# A helical minibinder against a DUF4267 domain-containing protein

The target is a DUF4267 domain-containing protein from Coniochaeta, and the binder is an 86-residue minibinder.

Target sequence: MPYLQPSTWRILGLSVGAGYAGFGVWMALFPRHAAKTIFGYEGPESTEAGKMVSLLHQLLGSRDLTLAATIFIFLYRRQEKAAGMVIVSGTTLCYADAIGIYVRRGFAPALQLFTGASIWAAVGFGLMSSTTERVIKVT

Starting binder sequence: SFAYKLIEGYLKIALKILEVLIKEAIEEVKEAAEEAKEAEEDDEEDEEEKEIAEAELEEATDILIALIISYLVHKQDLELYQFVIN

The two are predicted to dock like this:
Amino acid sequence: MPYLQPSTWRILGLSVGAGYAGFGVWMALFPRHAAKTIFGYEGPESTEAGKMVSLLHQLLGSRDLTLAATIFIFLYRRQEKAAGMVIVSGTTLCYADAIGIYVRRGFAPALQLFTGASIWAAVGFGLMSSTTERVIKVT
Amino acid sequence: SFAYKLIEGYLKIALKILEVLIKEAIEEVKEAAEEAKEAEEDDEEDEEEKEIAEAELEEATDILIALIISYLVHKQDLELYQFVIN
């Protein structure tokens, strides 16, 4: 963790936030496309079930947009530990999603999300450990 | 069905852990706020010590906020999965 400069951890954290924002916009604005691509929903789009799938994905989009906004706000405020904690806790949601993707799409897509989530967790822990800039010394 | 019950249990455990962390973070904010108040009231305290106390209060507060947001997002996710199961 301390092998990287604090500015590098900030860039990595911003990248995680951008990832959540991308998923959030995708699910919020294109819920049927996201449902098919991410979770393998193949049902009719005009049915009540299709409308419910759209609503549920829009709610998932709001989840990811909330996480993205929170990450960006804490990084802007130079609160790297708080941002890292949000990123780490967000990966528990990603692992839950990976289980759902395994059920719907099989092992390979689930492993792909699990791997990406694990990389994001490492960024989160790195941010939690990058506290050097917050030490004010009187000399 | 089994997978969704696994997800439900997993999220319930995560929420219990977050509850504990939030309770601990609340105590950290209370302690930091008391220290900041004491530093502000002490005429012998230098400005740098006051700045350090304020920074620690700000950090503790933001950590508490992060945990509350994480809890709410996990709660939403749990409710969504419970709806899908039923």

The structures and the binding changes described here are all a computational model's predictions; none was observed in an experiment.

## The middle and far half of helix 2

The first round made one substitution in the binder, Ile69Leu. Ile69 sat midway along helix 2, with its side chain against the target's Thr70. Here Ile69Leu was predicted to lower binding, so the starting design remained the running best. The new leucine still rested on Thr70, so the contacts don't explain the loss. Leucine is as greasy as isoleucine but branches differently, and a poorer fit of shape is one possible reason.

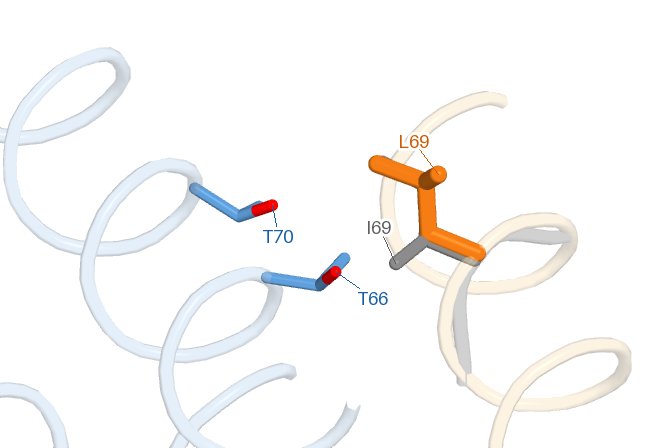
Close-up of Ile69Leu near the target's Thr66 and Thr70, with the old side chain in gray, the new one in orange and the target's residues in blue. Throughout, dashed lines are the polar contacts of just the one model drawn; some don't hold up in repeat predictions, and the text doesn't count them.

The next round took Asp77Thr, two helical turns further along. The binder's Asp77 formed a salt bridge with the target's Arg63 and lay against Arg63 and Leu93, but it also sat close to the target's Asp97, another negative charge. Relative to the running best, Asp77Thr seemed to favor complex formation with the target, according to the model, and it was carried forward. Thr77 kept a hydrogen bond to Arg63 and its contact with Leu93. The likely gain was relief from the repulsion by Asp97, which outweighed the lost salt bridge.

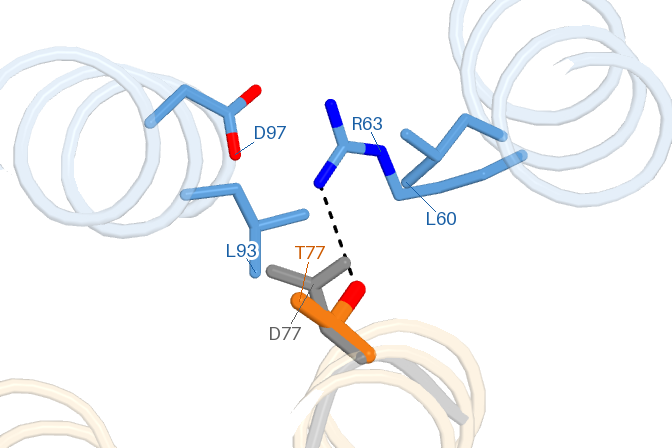
Close-up of Asp77Thr with the target's Leu60, Arg63, Leu93 and Asp97.

## Helix 1, facing and away from the target

Ile13Thr came next, in helix 1 of the binder. Ile13 had no lasting contact with the target. The model flagged Ile13Thr as a possible no-op for affinity, and the running best stood. Thr13 made no contact either, so trading a greasy side chain for a more polar one here probably had little at the interface to disturb.

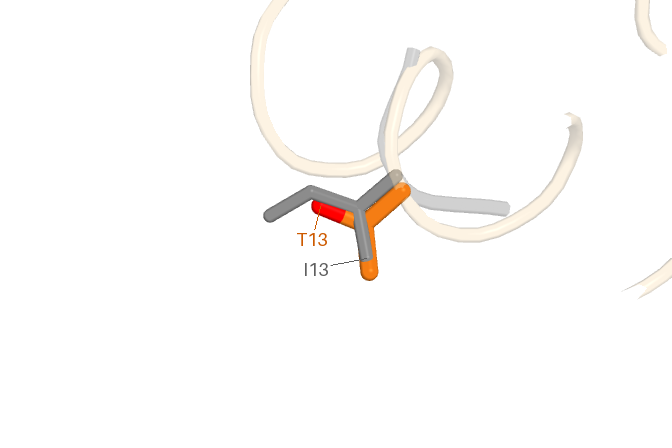
Close-up of Ile13Thr, with no target residue close enough to be drawn.

Leu6Ile was tried nearer the start of the same helix, where the binder's Leu6 leaned on the target's Ile99. The predicted consequence of Leu6Ile was preserved binding, and the running best was unchanged. Ile6 only grazed Ile99. Since that weaker contact cost nothing visible, Leu6 was probably a minor contributor at the edge of the interface.

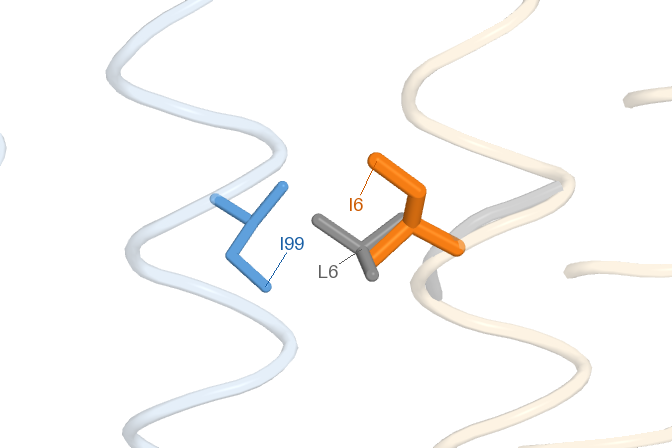
Close-up of Leu6Ile beside the target's Ile99.

## Along the length of helix 2

The following round combined Glu56Ile/Glu58His/Ala66Tyr/Ile69Asn, all in helix 2 of the binder. Glu56 touched nothing on the target, and Glu58 formed a salt bridge with the target's Arg77. Ala66 fitted against Phe74 and Ala82, and Ile69 against Thr70. Here the combination was predicted to lower binding by a large margin, and it was dropped. The model could no longer place the binder reliably, so there are no new contacts to read. Putting a bulky tyrosine where a small alanine had been closely packed may have contributed, but the four changes cannot be separated.

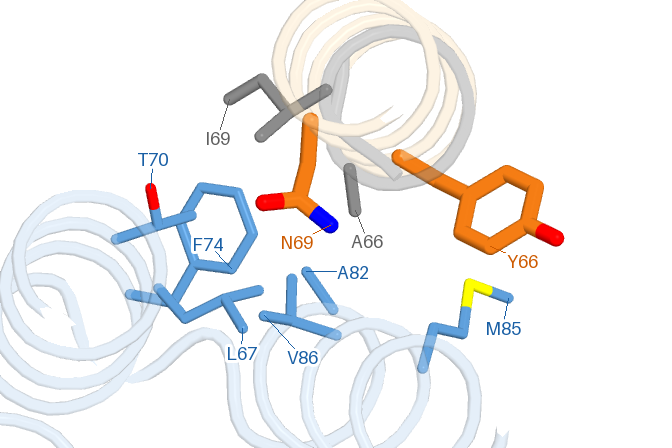
Close-up of Ala66Tyr and Ile69Asn with the target's Leu67, Thr70, Phe74, Ala82, Met85 and Val86.

Another four-part round paired one change in helix 1 with three in helix 2: Ile7Val/Asp62Asn/Ile69His/His74Ser. Ile7 lay against the target's Ile99. Asp62 touched Phe74 and Gln79 and formed a salt bridge with Arg77. Ile69 met Thr70. The side chain of His74 made hydrogen bonds to the backbone of Ser89 and to Thr92, and it also rested on Ser89 and Leu93. Relative to the running best, the set seemed to disfavor complex formation with the target in the model, and it was not kept. Val7 and His69 both gained neighbors, and Asn62 picked up a hydrogen bond to Gln79. However, the salt bridge to Arg77 was gone, and Ser74 did no more than brush Leu93. Those losses probably outweighed the gains, though no single change can be blamed.

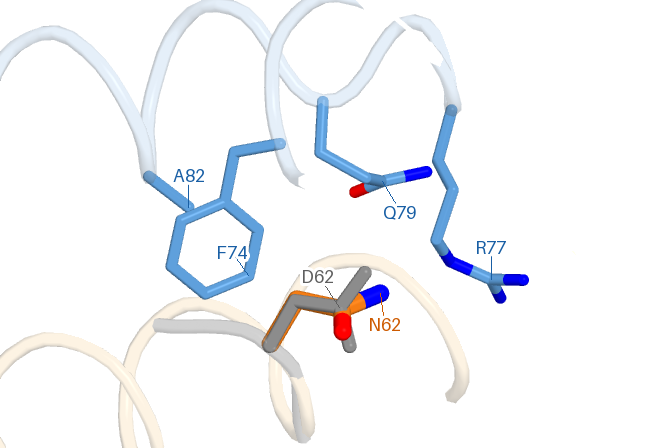
Close-up of Asp62Asn with the target's Phe74, Arg77, Gln79 and Ala82.

Leu80Phe then tested a position near the end of helix 2, where the binder's Leu80 sat against the target's Leu59 and Leu60. The model flagged Leu80Phe as a possible affinity loss, and the running best was retained. Phe80 touched Leu56 and Leu60 but no longer Leu59. The larger, flat aromatic ring was probably a poorer match for this cluster of leucines than leucine itself.

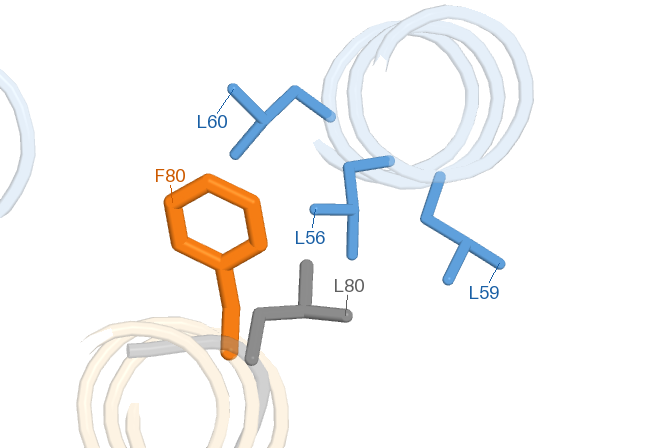
Close-up of Leu80Phe with the target's Leu56, Leu59 and Leu60.

## Outside the contact surface and at the start of helix 2

Glu31Lys reversed a charge late in helix 1 of the binder, where Glu31 was clear of the target. The predicted consequence of Glu31Lys was preserved binding, and the running best did not change. Lys31 was also clear of the target, which probably left the swapped charge with little to act on.

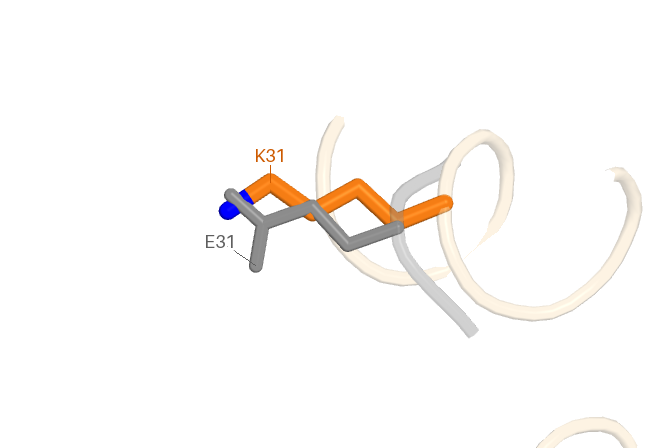
Close-up of Glu31Lys, with no target residue close enough to be drawn.

The next combination, Glu58Tyr/Glu59Met/Val73Tyr/His74Tyr, lay wholly in helix 2. Glu58 held its salt bridge with the target's Arg77, and Glu59 skimmed Gln79 and Lys81. Val73 was tucked against Thr66 and Leu93, and His74 kept its hydrogen bonds to the Ser89 backbone and to Thr92. Here the set was predicted to lower binding sharply, and it was discarded. No trustworthy placement of the binder remained. Three added tyrosines bring a lot of bulk to a fitted surface, which is a plausible cause, but the round cannot say which change mattered.

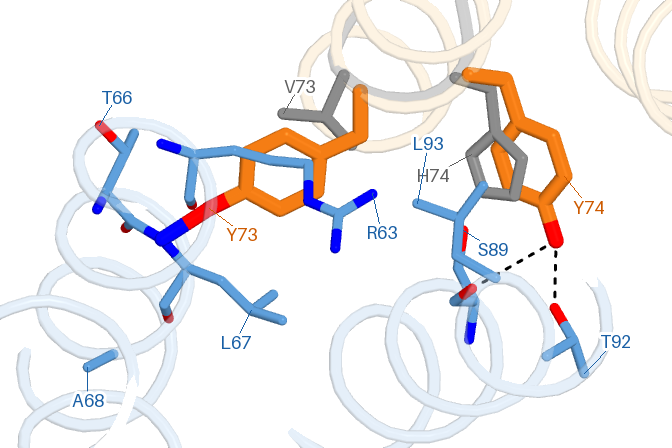
Close-up of Val73Tyr and His74Tyr with the target's Arg63, Thr66, Leu67, Ala68, Ser89, Thr92 and Leu93.

Glu56Leu was then tried alone, at a binder position with no steady target contact. Relative to the running best, Glu56Leu seemed to leave complex formation with the target unaffected in the model, so it was not adopted. Leu56 did find a new greasy contact with the target's Val135. That contact probably lay too far out on the margin to add much.

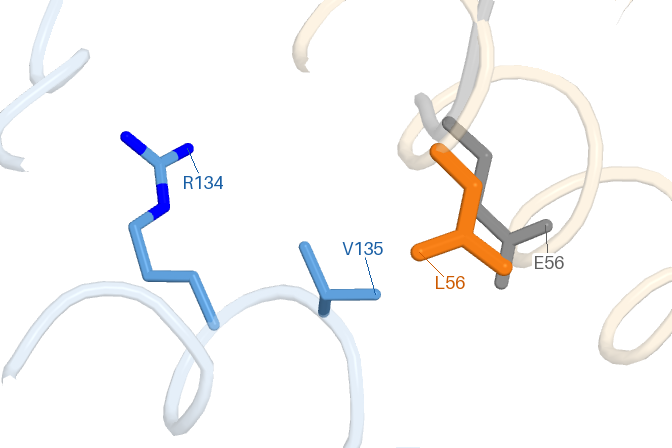
Close-up of Glu56Leu with the target's Arg134 and Val135.

Four more helix 2 changes were then made together: Glu48Trp/Glu59Thr/Ile63Tyr/Ala66Tyr. Glu48 was free of the target, and Glu59 only skimmed Gln79 and Lys81. Ile63 lay against Lys81 and Met85, while Ala66 fitted against Phe74 and Ala82. The model flagged the set as a possible affinity loss, and a large one, so it was rejected. The placement of the complex again became unreliable. Large aromatic rings at two packed positions may have been too much to fit, though the other two changes cannot be excluded.

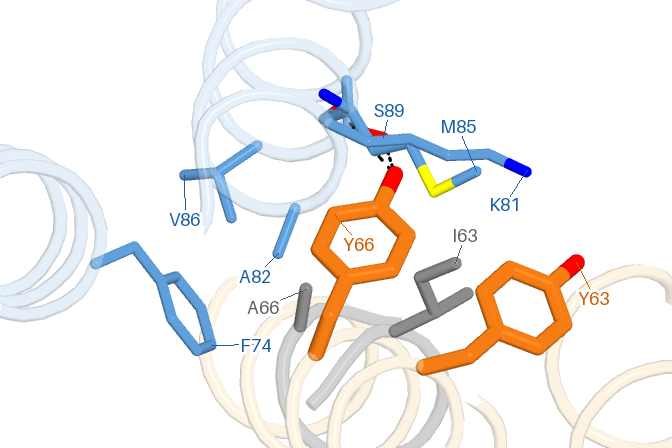
Close-up of Ala66Tyr and Ile63Tyr with the target's Phe74, Lys81, Ala82, Met85, Val86 and Ser89.

## His74 and the helix 1 face

His74Asn was tested by itself. The binder's His74 reached the Ser89 backbone and Thr92 through hydrogen bonds and also lay against Ser89 and Leu93. The predicted consequence of His74Asn was much weaker binding, and the running best stayed in place. Asn74 kept only Leu93, while the neighboring Val73 gained a contact with Leu67. Asparagine is polar but smaller than histidine, and losing both hydrogen bonds probably explains the drop.

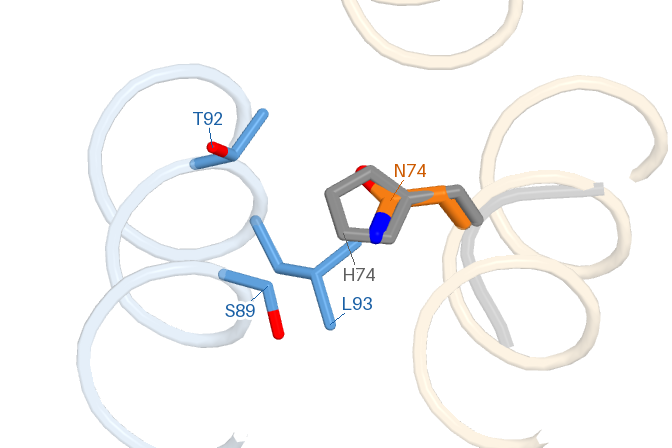
Close-up of His74Asn with the target's Ser89, Thr92 and Leu93.

The next round joined Leu6Ile/Tyr10Leu/Glu27Lys/Asp43Glu. Leu6 sat on the target's Ile99. Tyr10, also in helix 1, made a side-chain hydrogen bond to the backbone of Thr92 and lay against Thr92 and Ala96. Glu27 in helix 1 and Asp43 in the loop touched nothing. Here the combination was predicted to raise binding, and it became the running best. Leu10 settled on Tyr95 and Ala96, Ile7 gained Ala96, and Ala14 gained Thr92. The broader greasy contact probably made up for the lost hydrogen bond. Leu6Ile had been neutral alone, but the other three changes were not separated.

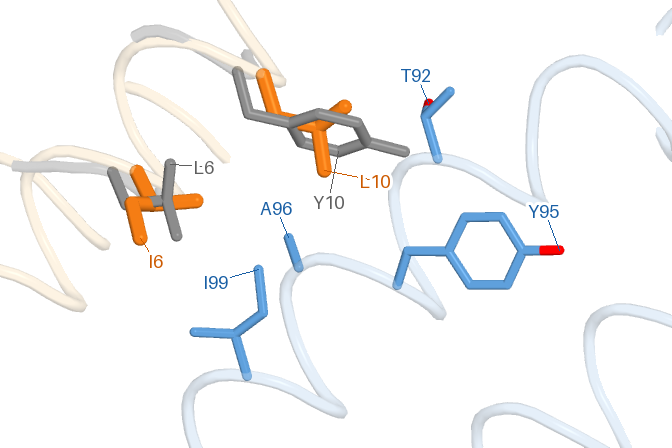
Close-up of Tyr10Leu and Leu6Ile with the target's Thr92, Tyr95, Ala96 and Ile99.

## Positions with no target contact

Glu19Ala removed a charge from helix 1 of the binder at a site that did not meet the target. Relative to the running best, Glu19Ala seemed to leave complex formation with the target unaffected, by the model's estimate, and it was not carried forward. Ala19 made no contact either, so the lost charge probably had no partner on the target.

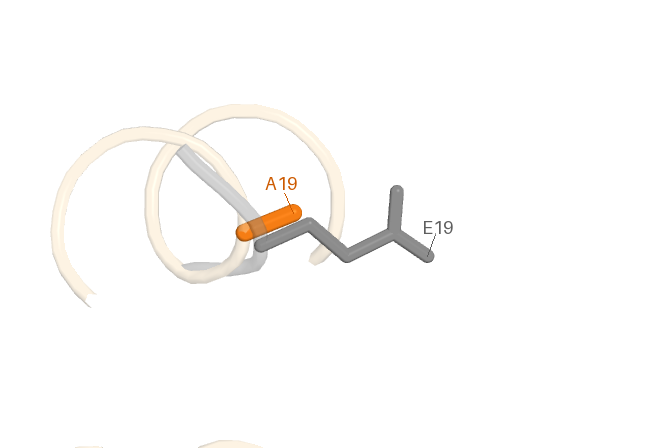
Close-up of Glu19Ala, with no target residue close enough to be drawn.

Ile85Thr changed the binder's next-to-last residue, at the end of helix 2, where Ile85 had no steady contact with the target. The model flagged Ile85Thr as a possible affinity gain, and it was carried forward as the new running best. Thr85 did not touch the target either, so the contacts give no reason for the improvement.

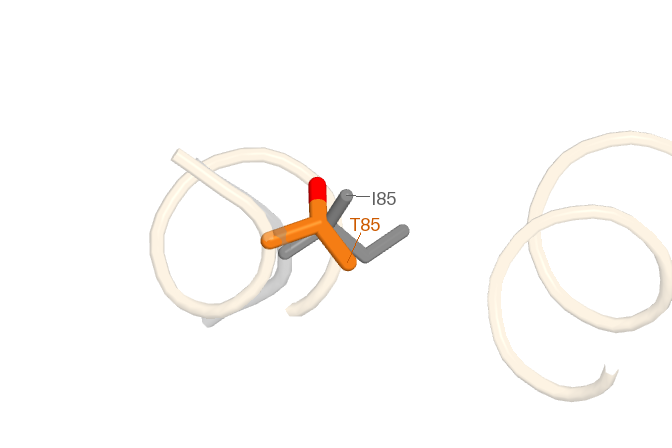
Close-up of Ile85Thr, with no target residue close enough to be drawn.

Glu56Lys returned to the start of helix 2, where the binder's Glu56 was still free of the target. The predicted consequence of Glu56Lys was preserved binding, and the running best was kept. Lys56 found no partner. Leu10 lost its contact with Ala96, but with no visible cost. This position probably sits too far from the main contacts for its charge to matter much.

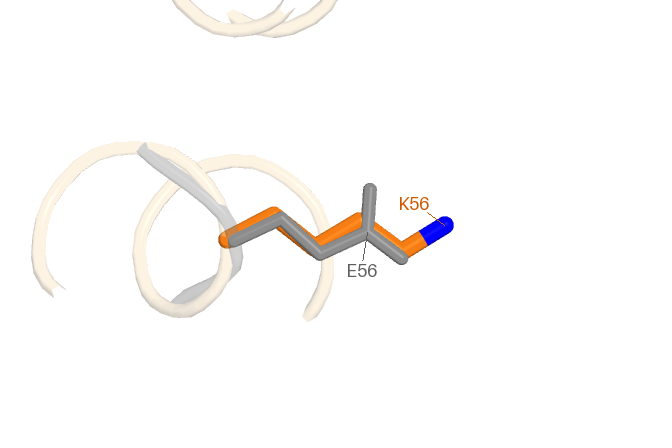
Close-up of Glu56Lys, with no target residue close enough to be drawn.

## The packed core of helix 2 and its helix 1 neighbors

The next set was Ala3Arg/Glu59Lys/Ala66Pro/His74Phe. Ala3, in helix 1, just met the target's Ile99 and Val103, and Glu59 skimmed Gln79 and Lys81. Ala66 fitted against Phe74 and Ala82. His74 made its hydrogen bond to the Ser89 backbone and lay against Ser89, Thr92 and Leu93. Here the set was predicted to lower binding greatly, and it was abandoned. The model lost any dependable placement of the binder. Proline tends to disrupt a helix, and phenylalanine cannot make histidine's hydrogen bonds, so either may have contributed, but neither was isolated.

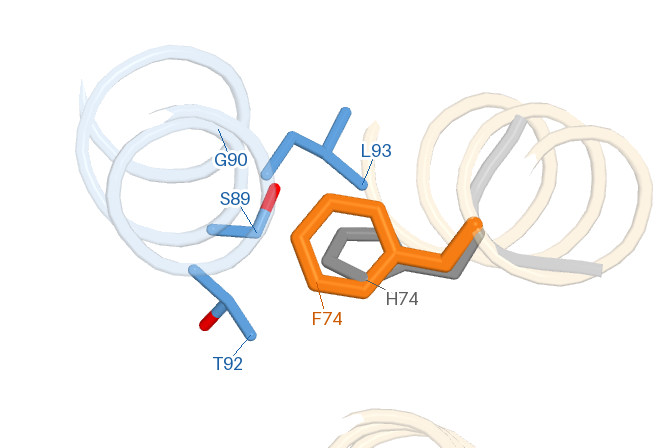
Close-up of His74Phe, with the variant laid onto the earlier design's pose, and the target's Ser89, Gly90, Thr92 and Leu93.

Ala66Glu was tried on its own, at the binder alanine set against Phe74 and Ala82. Relative to the running best, Ala66Glu seemed to disfavor complex formation with the target in the model, and the alanine was kept. Glu66 touched more of the target, adding Met85 and Val86, while Ile69 lost Thr70. A long, charged side chain was probably a poor match for these mostly greasy neighbors, despite the extra contacts.

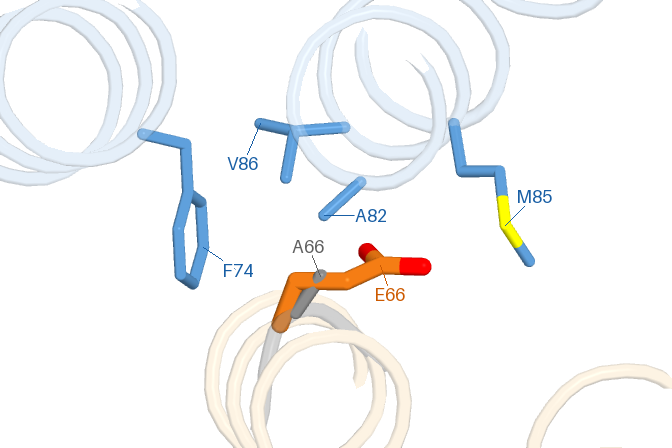
Close-up of Ala66Glu with the target's Phe74, Ala82, Met85 and Val86.

Another round combined Ile7Thr/Leu11Tyr/Glu58Gln/Leu67Ser. Ile7 lay against the target's Ala96 and Ile99, and Leu11, also in helix 1, against Ala96. In helix 2, Glu58 formed its salt bridge with Arg77, and Leu67 rested on Met85. The model flagged the set as a possible affinity loss, again a large one, and it was set aside. Tyr11 gained Leu93, but Thr7, Gln58 and Ser67 kept only glancing contacts. Ala14, Gln76 and Thr77 also lost theirs. Replacing greasy and charged groups with weaker polar ones probably loosened the interface, although the four effects cannot be divided.

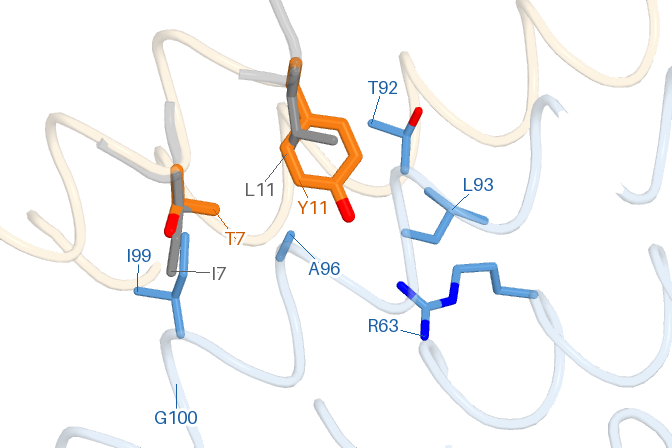
Close-up of Leu11Tyr and Ile7Thr with the target's Arg63, Thr92, Leu93, Ala96, Ile99 and Gly100.

The overall best design was therefore the one that reached Ile85Thr. It carried Leu6Ile, Tyr10Leu, Glu27Lys, Asp43Glu, Asp77Thr and Ile85Thr, and it was predicted to bind far better than the start.

Final binder sequence: SFAYKIIEGLLKIALKILEVLIKEAIKEVKEAAEEAKEAEEDEEEDEEEKEIAEAELEEATDILIALIISYLVHKQTLELYQFVTN

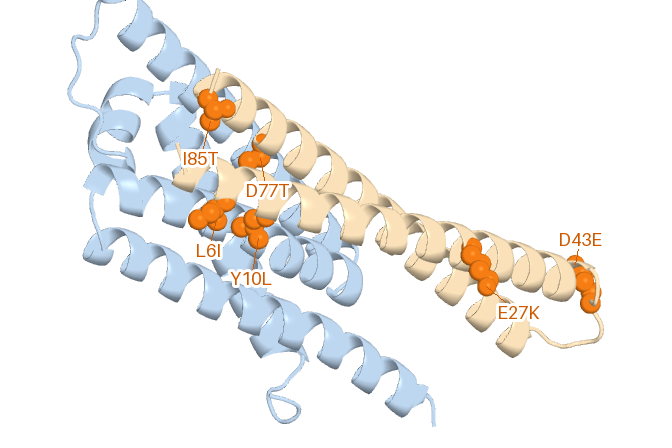
The whole final complex, with the target in pale blue, the binder in pale orange and the side chains that differ from the start shown as orange spheres.

## What this target wants from a binder

The predictions favor a long helix 2 that carries most of the interface, with helix 1 adding a greasy strip. On helix 1, that strip is Ile7, Leu10, Leu11 and Ala14, set against the target's Thr92, Tyr95, Ala96 and Ile99. Leucine at 10 arrived with other changes, so its own share is unproven.

On helix 2, the clearest need is histidine at 74, which meets Ser89, Thr92 and Leu93. Asparagine alone was costly there, and serine, tyrosine and phenylalanine appeared only in sets that lost. Position 66 favors a small alanine: glutamate alone did worse, and the sets with tyrosine or proline fell far behind. Isoleucine at 69 and leucine at 80 did better than leucine and phenylalanine, respectively, so shape seems to count as well as greasiness.

Near the target's Arg77, the final design keeps acidic residues at 58 and 62. Every set that replaced either one lost, though always alongside other changes. Near Asp97, the predictions favor avoiding a negative charge at 77, where threonine did better than aspartate.

Positions 13, 19, 31 and 56 tolerated single changes with little predicted effect. Position 85 is a reminder that a residue without target contacts can still matter, for reasons the contacts don't show. Above all, the predictions advise against crowding helix 2 with large aromatic residues or changing several of its contact residues at once.